The target is a 4-hydroxybenzoyl-CoA thioesterase domain protein from Parvibaculaceae, and the binder is a 77-residue minibinder.

Target sequence: MTAPAWDHENPYVASFKVQDADIDAFGHVNNAVYVRWINDGAWEHSKSLGLDFEKYRELDSGVIVVRHEIDYKSSAMPGETALVATWISANDGRVRLSRRFQICDEATGRTLVRAHTNFAVIALTSGRPRRMPQEFIEGYPVMWPAD

Starting design: SVRVFYLDLPRADARDIIDEVLEYLNDNHGIDKDDYEVEAGEDTLDLFDKADPDGVMVVLMLDWDDDAGKFKATLIN

Computed backbone of the complex, before any changes:
Amino acid sequence: MTAPAWDHENPYVASFKVQDADIDAFGHVNNAVYVRWINDGAWEHSKSLGLDFEKYRELDSGVIVVRHEIDYKSSAMPGETALVATWISANDGRVRLSRRFQICDEATGRTLVRAHTNFAVIALTSGRPRRMPQEFIEGYPVMWPAD
Amino acid sequence: SVRVFYLDLPRADARDIIDEVLEYLNDNHGIDKDDYEVEAGEDTLDLFDKADPDGVMVVLMLDWDDDAGKFKATLIN
Repeated sequence: MTAPAWDHENPYVASFKVQDADIDAFGHVNNAVYVRWINDGAWEHSKSLGLDFEKYRELDSGVIVVRHEIDYKSSAMPGETALVATWISANDGRVRLSRRFQICDEATGRTLVRAHTNFAVIALTSGRPRRMPQEFIEGYPVMWPAD
Repeated sequence: SVRVFYLDLPRADARDIIDEVLEYLNDNHGIDKDDYEVEAGEDTLDLFDKADPDGVMVVLMLDWDDDAGKFKATLIN
């Protein structure tokens, strides 16, 4: 099994096997499934950094998605495994966090999706924007800058 | 809340049009500039409540829309 040629070094990689329920009537993975994989991959990465829900609650801080930009390059097929790579692409140390994503098929290494997501930091108690805690500033270092 | 709307202002660095943007926010979204400290970037304005600058913010992102000839603004508050 050859690792995909990722667009950049040092991704966090999550793995998602295509399920029967993911397949639409045309025999392809439904486009909404890739969004689910992106969200789940981002969350797995956050947990691996020690920024899990318990930490979010302690800090009264979380993130909301403001915008997804998704380029669909190729379809995932039944029986395939999607590898979701993610990098922090921006952290302004105040209120904004961004991620890049690349989804590849594990077996062939072909790119299925490229994506970029902008987040805003919120207080969990109010749902309103807040200045990010120091733990987010330090815990989400930029790995592949947006530009 | 998240709101998306157009601002009919000339294409510019957001730091150069702060007053115009704040006037729009006051007139259309009830955001009184006198209540906030403003930090601007090239395409952003962040408003920090003078009474609680660490706990409440207004976040604005501005993206130039070539087809509309206007800014597409995203407001979070």

The starting binder meets the target through its β-strands. Its Glu39, Asp46 and Asp63 form salt bridges with target arginines 94, 96 and 67. Binder Thr44 and Phe48 rest against target Arg96 and Arg131, while binder Val59, Met61 and Ile76 cover a nonpolar patch made of target Val66, Val95 and Pro129.

All structures and outcomes here are computed, with no binding measurement behind them. Each variant is compared with the parent sequence, the best design up to that point, and every change is in the binder.

## Variant 1: Ile76

Ile76, on strand 5, lies against target Val66 and Pro129. What does Ile76 to Tyr do?

Prediction: The change is computed to be favorable and enters the parent sequence. Tyrosine only grazes those residues, but binder Asp54 and Gly55 gain backbone hydrogen bonds with target Arg130 and Arg131, while Leu60 loses one to target Arg96. The benefit may therefore be indirect.

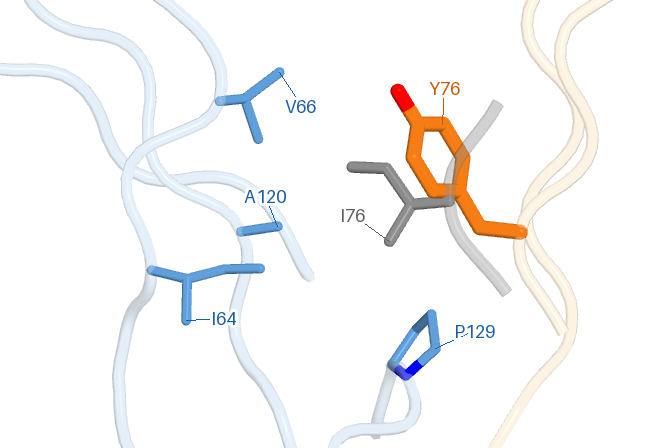
Ile76 to Tyr near target Ile64, Val66, Ala120 and Pro129, with the old side chain gray, the new one orange and target residues blue. Here and below, any dashes link polar atoms that lie close in one sampled model; the text follows the consensus of the predictions, so the two can differ.

## Variant 2: Phe71

Phe71, also on strand 5, has no lasting contact with the target. How does Phe71 to Tyr fare?

Prediction: This variant is predicted to bind worse. The tyrosine stays clear of the target too, and binder Tyr76 gains packing on target Val66, so the contacts do not explain the loss.

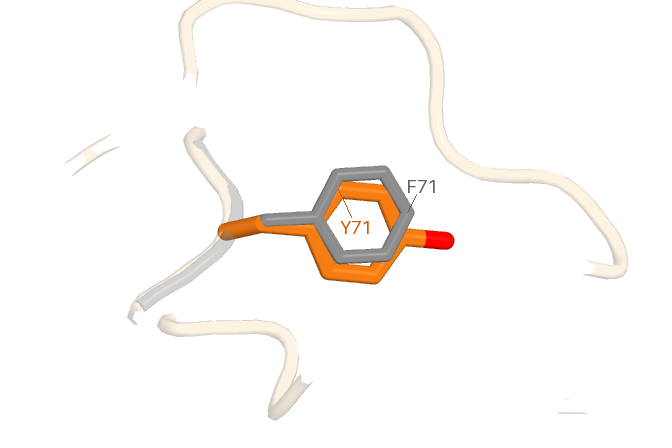
Phe71 to Tyr, with the old binder laid onto the new pose and no target residue in range.

## Variant 3: Met57

Met57, in a loop, nestles against target Val95, Pro129 and Arg130 and shares a backbone hydrogen bond with Pro129. What follows from Met57 to Trp?

Prediction: Tryptophan is predicted to impair binding. It merely brushes target Arg128, and the backbone bonds from binder Asp54 and Gly55 disappear. The rigid rings probably cannot settle where flexible methionine does.

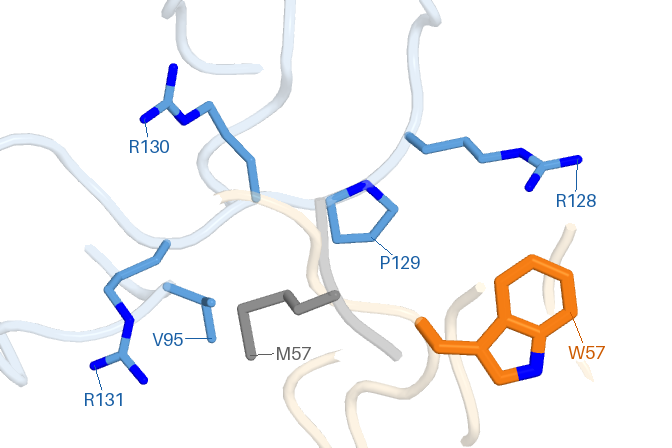
Met57 to Trp beside target Val95 and residues Arg128 through Arg131.

## Variant 4: Asp54

Asp54, in the same loop, makes a salt bridge with target Arg131 and a backbone hydrogen bond with Arg130. What is the effect of Asp54 to Asn?

Prediction: The change is computed to be unfavorable. The backbone bond survives, but the salt bridge does not. Since asparagine has nearly the same shape, the missing charge is the likely cause.

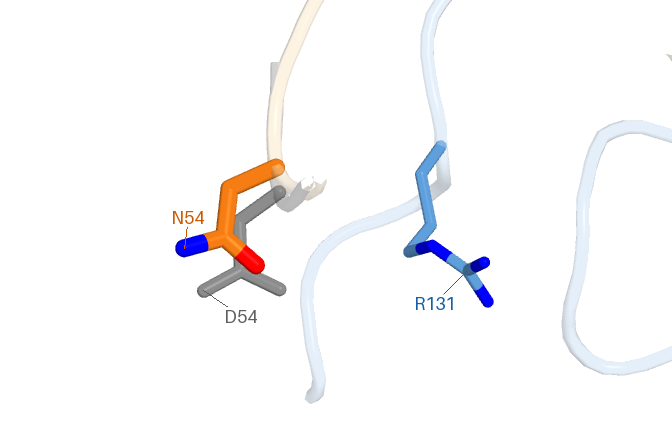
Asp54 to Asn beside target Arg131.

## Variant 5: Met57

The parent's Met57 sits against target Val95, Pro129 and Arg130. How does Met57 to Ile compare?

Prediction: It is predicted to bind far worse. Isoleucine keeps no stable target contact, and binder Gly55 loses its backbone bond to target Arg131. Being nonpolar seems insufficient, perhaps because a shorter, branched side chain lacks methionine's reach.

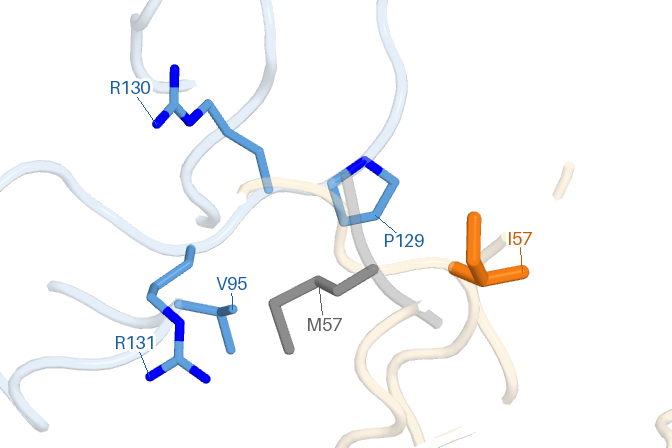
Met57 to Ile near target Val95, Pro129, Arg130 and Arg131.

## Variant 6: Phe48, Met57 and Val59

Phe48, on strand 3, leans on target Arg94 and Arg131. Met57 and strand 4's Val59 both touch target Val95 and Pro129. What happens with Phe48 to Tyr, Met57 to Tyr and Val59 to Pro together?

Prediction: The combination is computed to be highly unfavorable, and the binder cannot be placed reliably. Proline lacks a backbone NH and may disrupt the strand, but no single change can be blamed.

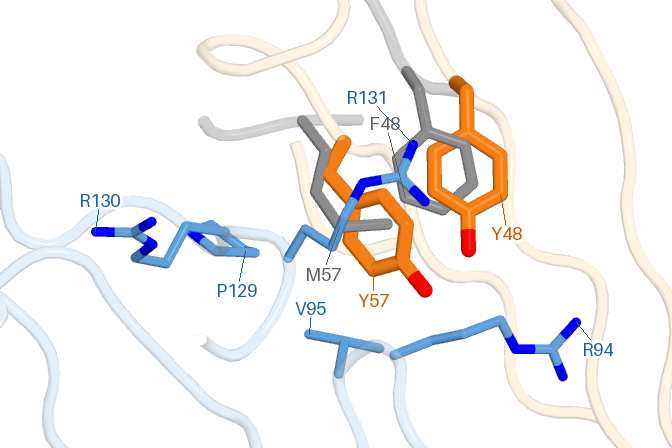
Met57 to Tyr and Phe48 to Tyr, with target Arg94, Val95, Pro129, Arg130 and Arg131.

## Variant 7: Asp54, Met57 and Tyr76

Asp54 pairs with target Arg131, Met57 packs around target Pro129, and Tyr76 skims Val66 and Pro129 of the target. What comes of Asp54 to Phe, Met57 to Phe and Tyr76 to Phe?

Prediction: Together they are predicted to impair binding severely. Phe76 packs against target Ile64, Ala120, Ile122 and Pro129, but Phe54 forms no salt bridge and Phe57 has no steady contact. The loop's losses plausibly outweigh the new packing.

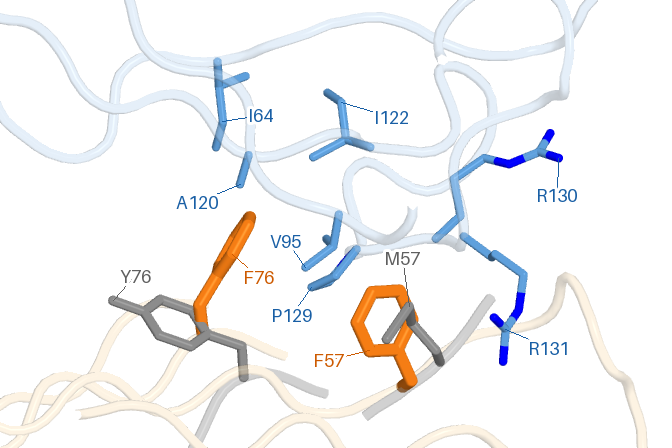
Met57 to Phe and Tyr76 to Phe among target residues including Ile64, Val95, Ala120, Ile122 and Pro129.

## Variant 8: Asp54

Asp54 engages target Arg130 and Arg131. Where does Asp54 to Leu lead?

Prediction: Leucine is predicted to bind worse. It hardly reaches target Arg130, and binder Pro53 loses a backbone bond to target Arg131. As with asparagine and phenylalanine, a neutral side chain forfeits the salt bridge, which likely matters.

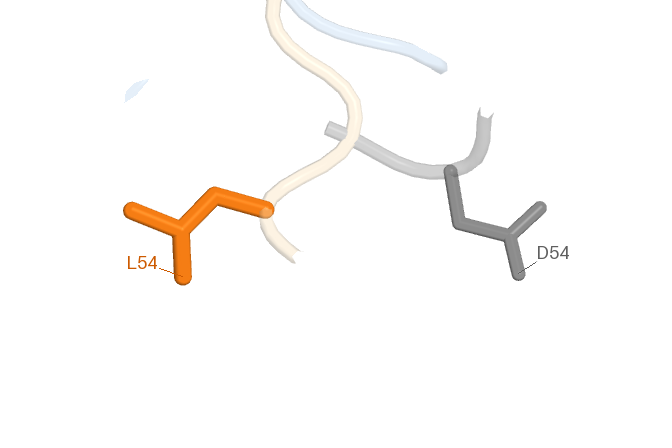
Asp54 to Leu, with the old binder laid onto the new pose and no target residue nearby.

## Variant 9: Met57

Met57 contacts target Val95, Pro129 and Arg130. What does Met57 to Phe do alone?

Prediction: It is computed to be strongly unfavorable. The ring only skims target Arg128, and binder Asp54 and Gly55 lose their backbone bonds. A new salt bridge from binder Glu39 to target Arg131 does not make up for this. Methionine's slender, flexible chain again appears to fit best.

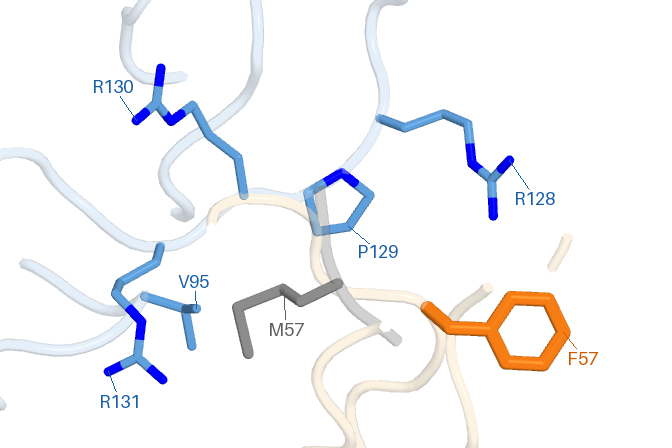
Met57 to Phe beside target Val95 and residues Arg128 through Arg131.

## Variant 10: Val59

Val59 presses against target Val95 and Pro129. What is the result of Val59 to Gln?

Prediction: Glutamine is predicted to impair binding greatly, leaving no trustworthy pose. Valine suits both a β-strand and a nonpolar patch, and a longer, polar side chain probably serves neither as well.

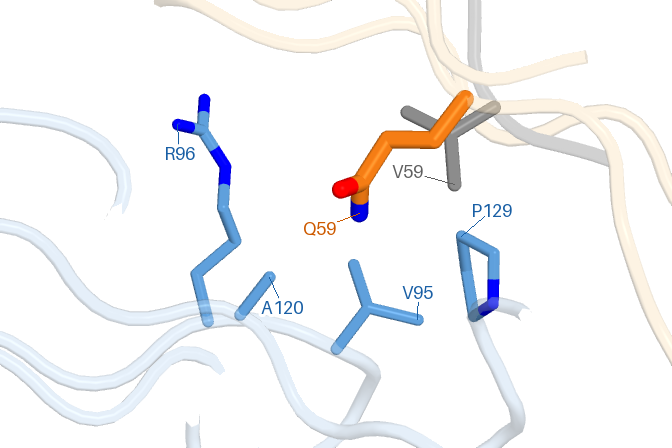
Val59 to Gln near target Val95, Arg96, Ala120 and Pro129.

## Variant 11: Pro53

Pro53, in the loop, makes a backbone hydrogen bond with target Arg131. How does Pro53 to Met turn out?

Prediction: The change is predicted to improve binding and is carried forward. Methionine has no lasting target contact, but the binder shifts. Its Glu39 gains a salt bridge to target Arg131, Thr44 hydrogen-bonds to target Arg94, and Phe48 moves from target Arg94 to Val95, while Asp54 and Gly55 lose backbone bonds. The gain may come from this repositioning.

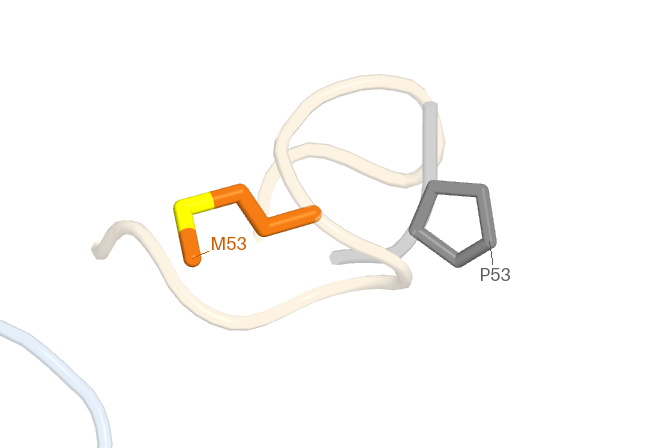
Pro53 to Met, with the old binder laid onto the new pose and no target residue close enough to show.

## Variant 12: Asp46

Asp46, on strand 3, forms salt bridges with target Arg94 and Arg96 but also lies near the like-charged target Asp92. What does Asp46 to Trp bring?

Prediction: The variant is predicted to bind much worse. Tryptophan lies against target Asp92, Arg94 and Val95, but the position's salt bridges vanish, as do binder Thr44's contacts. Pairing with the arginines seems worth more than relieving the repulsion.

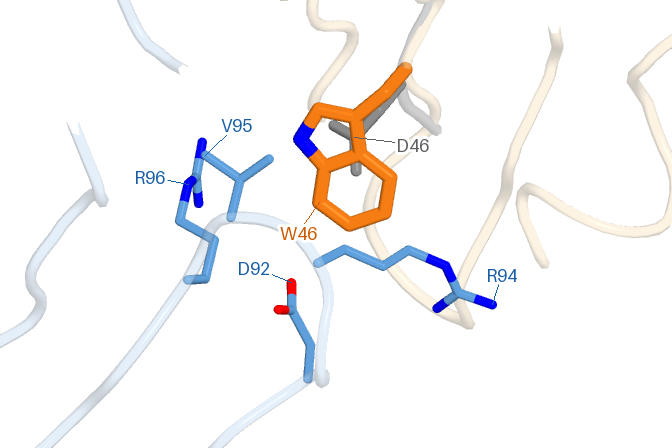
Asp46 to Trp with target Asp92, Arg94, Val95 and Arg96.

## Variant 13: Val56

Val56, in the loop, rests on target Arg130 and shares a backbone hydrogen bond with Arg131. What about Val56 to Arg?

Prediction: Arginine is computed to be unfavorable. The backbone bond holds, but the packing gives way to a positive charge beside target Arg130, which probably repels it.

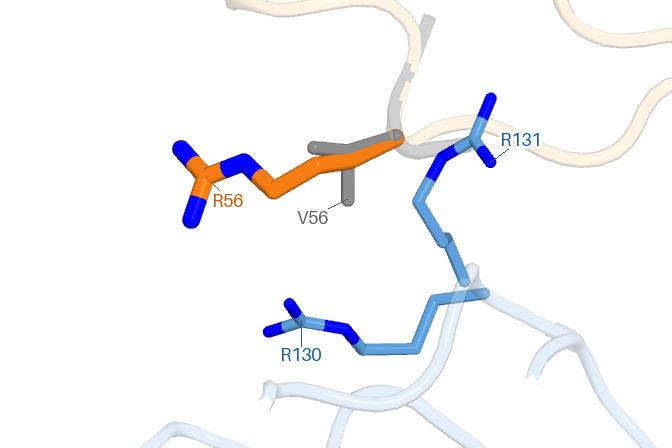
Val56 to Arg beside target Arg130 and Arg131.

## Variant 14: Glu37, Met53 and Val56

Glu37, on strand 2, and Met53 have no steady target contacts, while Val56 meets target Arg130 and Arg131. How do Glu37 to Asp, Met53 to Pro and Val56 to Asp fare together?

Prediction: The set is predicted to improve binding and becomes the parent sequence, restoring the original proline. Asp56 keeps the backbone bond and forms salt bridges with both arginines, while Asp37 and Pro53 stay off the target. Charge pairing is a plausible reason, though no variant isolates Asp56.

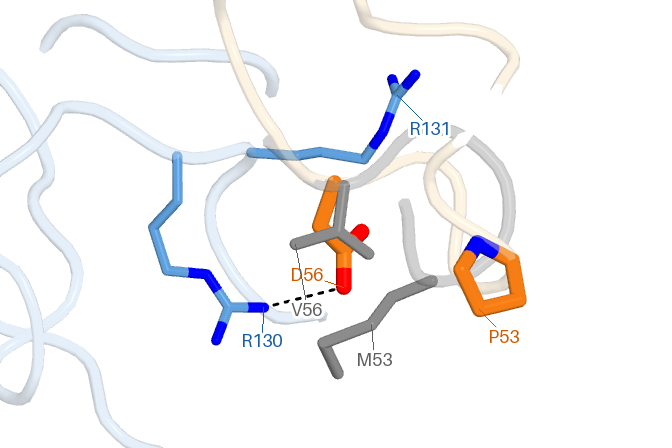
Val56 to Asp and Met53 to Pro, with target Arg130 and Arg131.

## Variant 15: Ala40, Asp46 and Leu62

Ala40, on strand 2, grazes target Arg94. Asp46 pairs with target Arg94 and Arg96, and Leu62, on strand 4, makes a backbone hydrogen bond with that Arg96. What happens with Ala40 to Val, Asp46 to Asn and Leu62 to Phe?

Prediction: This variant is predicted to bind far worse, and its placement is uncertain. Losing Asp46's charge would fit the tryptophan result, but the two bulkier residues could also contribute.

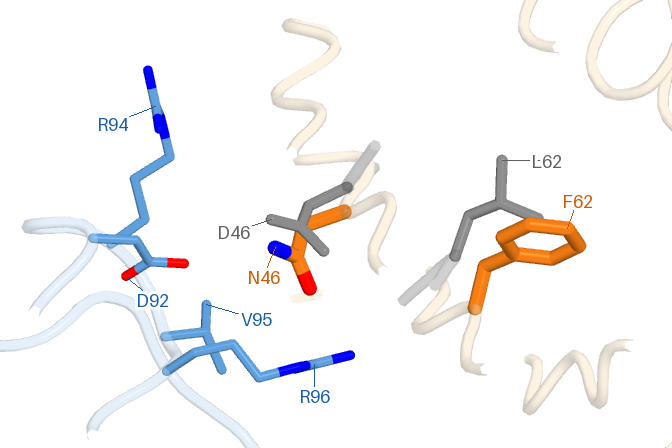
Asp46 to Asn and Leu62 to Phe near target Asp92, Arg94, Val95 and Arg96.

## Variant 16: Thr44

Thr44, on strand 3, hydrogen-bonds to target Arg94 and lies against Arg96. What does Thr44 to Tyr do?

Prediction: The change is computed to be unfavorable. Tyrosine packs on target Arg94 without the hydrogen bond, and the binder shifts. Its Asp49 gains a salt bridge to target Arg128, but Asp46 loses the one to target Arg96. The ring may be too large for the original arrangement.

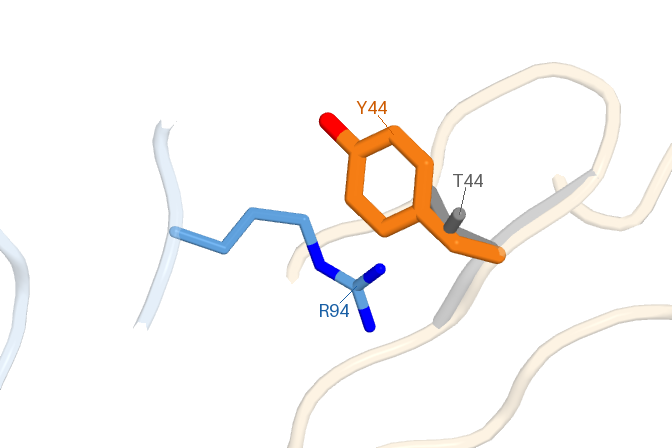
Thr44 to Tyr beside target Arg94, with the old binder laid onto the new pose.

## What the target asks of a binder

The best design is variant 14, which differs from the start by Glu37 to Asp, Val56 to Asp and Ile76 to Tyr. It is predicted to bind far better than the starting design, with a confidently modelled interface.

Final design: SVRVFYLDLPRADARDIIDEVLEYLNDNHGIDKDDYDVEAGEDTLDLFDKADPDGDMVVLMLDWDDDAGKFKATLYN

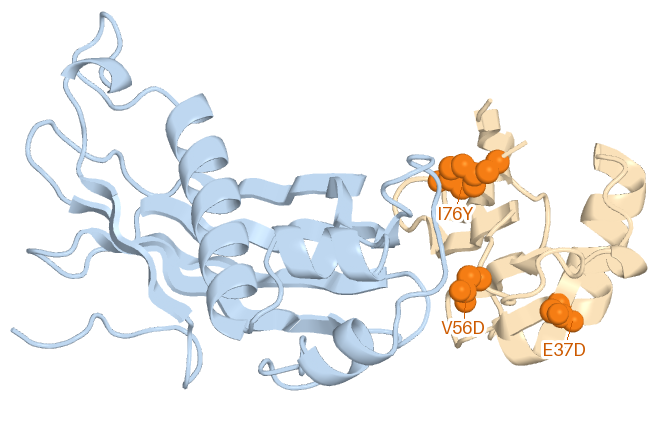
The final complex, with the target pale blue, the binder pale orange and side chains that differ from the start as orange spheres.

The predictions favor acidic side chains facing this arginine-rich site. Binder Asp46 pairs with target Arg94 and Arg96, Asp56 with Arg130 and Arg131, Glu39 with Arg131, Asp63 with Arg96, and Asp67 with Arg67. They also favor a small polar residue at binder position 44 and tyrosine over isoleucine at 76, where it meets target Arg128 and Pro129. Nonpolar packing completes the interface, with binder Val58 and Met61 on target Val95 and Pro129, and binder Phe48 against target Arg94 and Arg131.

The predictions also favor keeping binder Asp54, Met57 and Val59, although that evidence comes from earlier parents and these residues are not among the final pose's main contacts. They argue against removing the charge at binder position 46 or 54, adding a positive charge at 56, putting rings or branching at 57, glutamine at 59, or tyrosine at 44 or 71.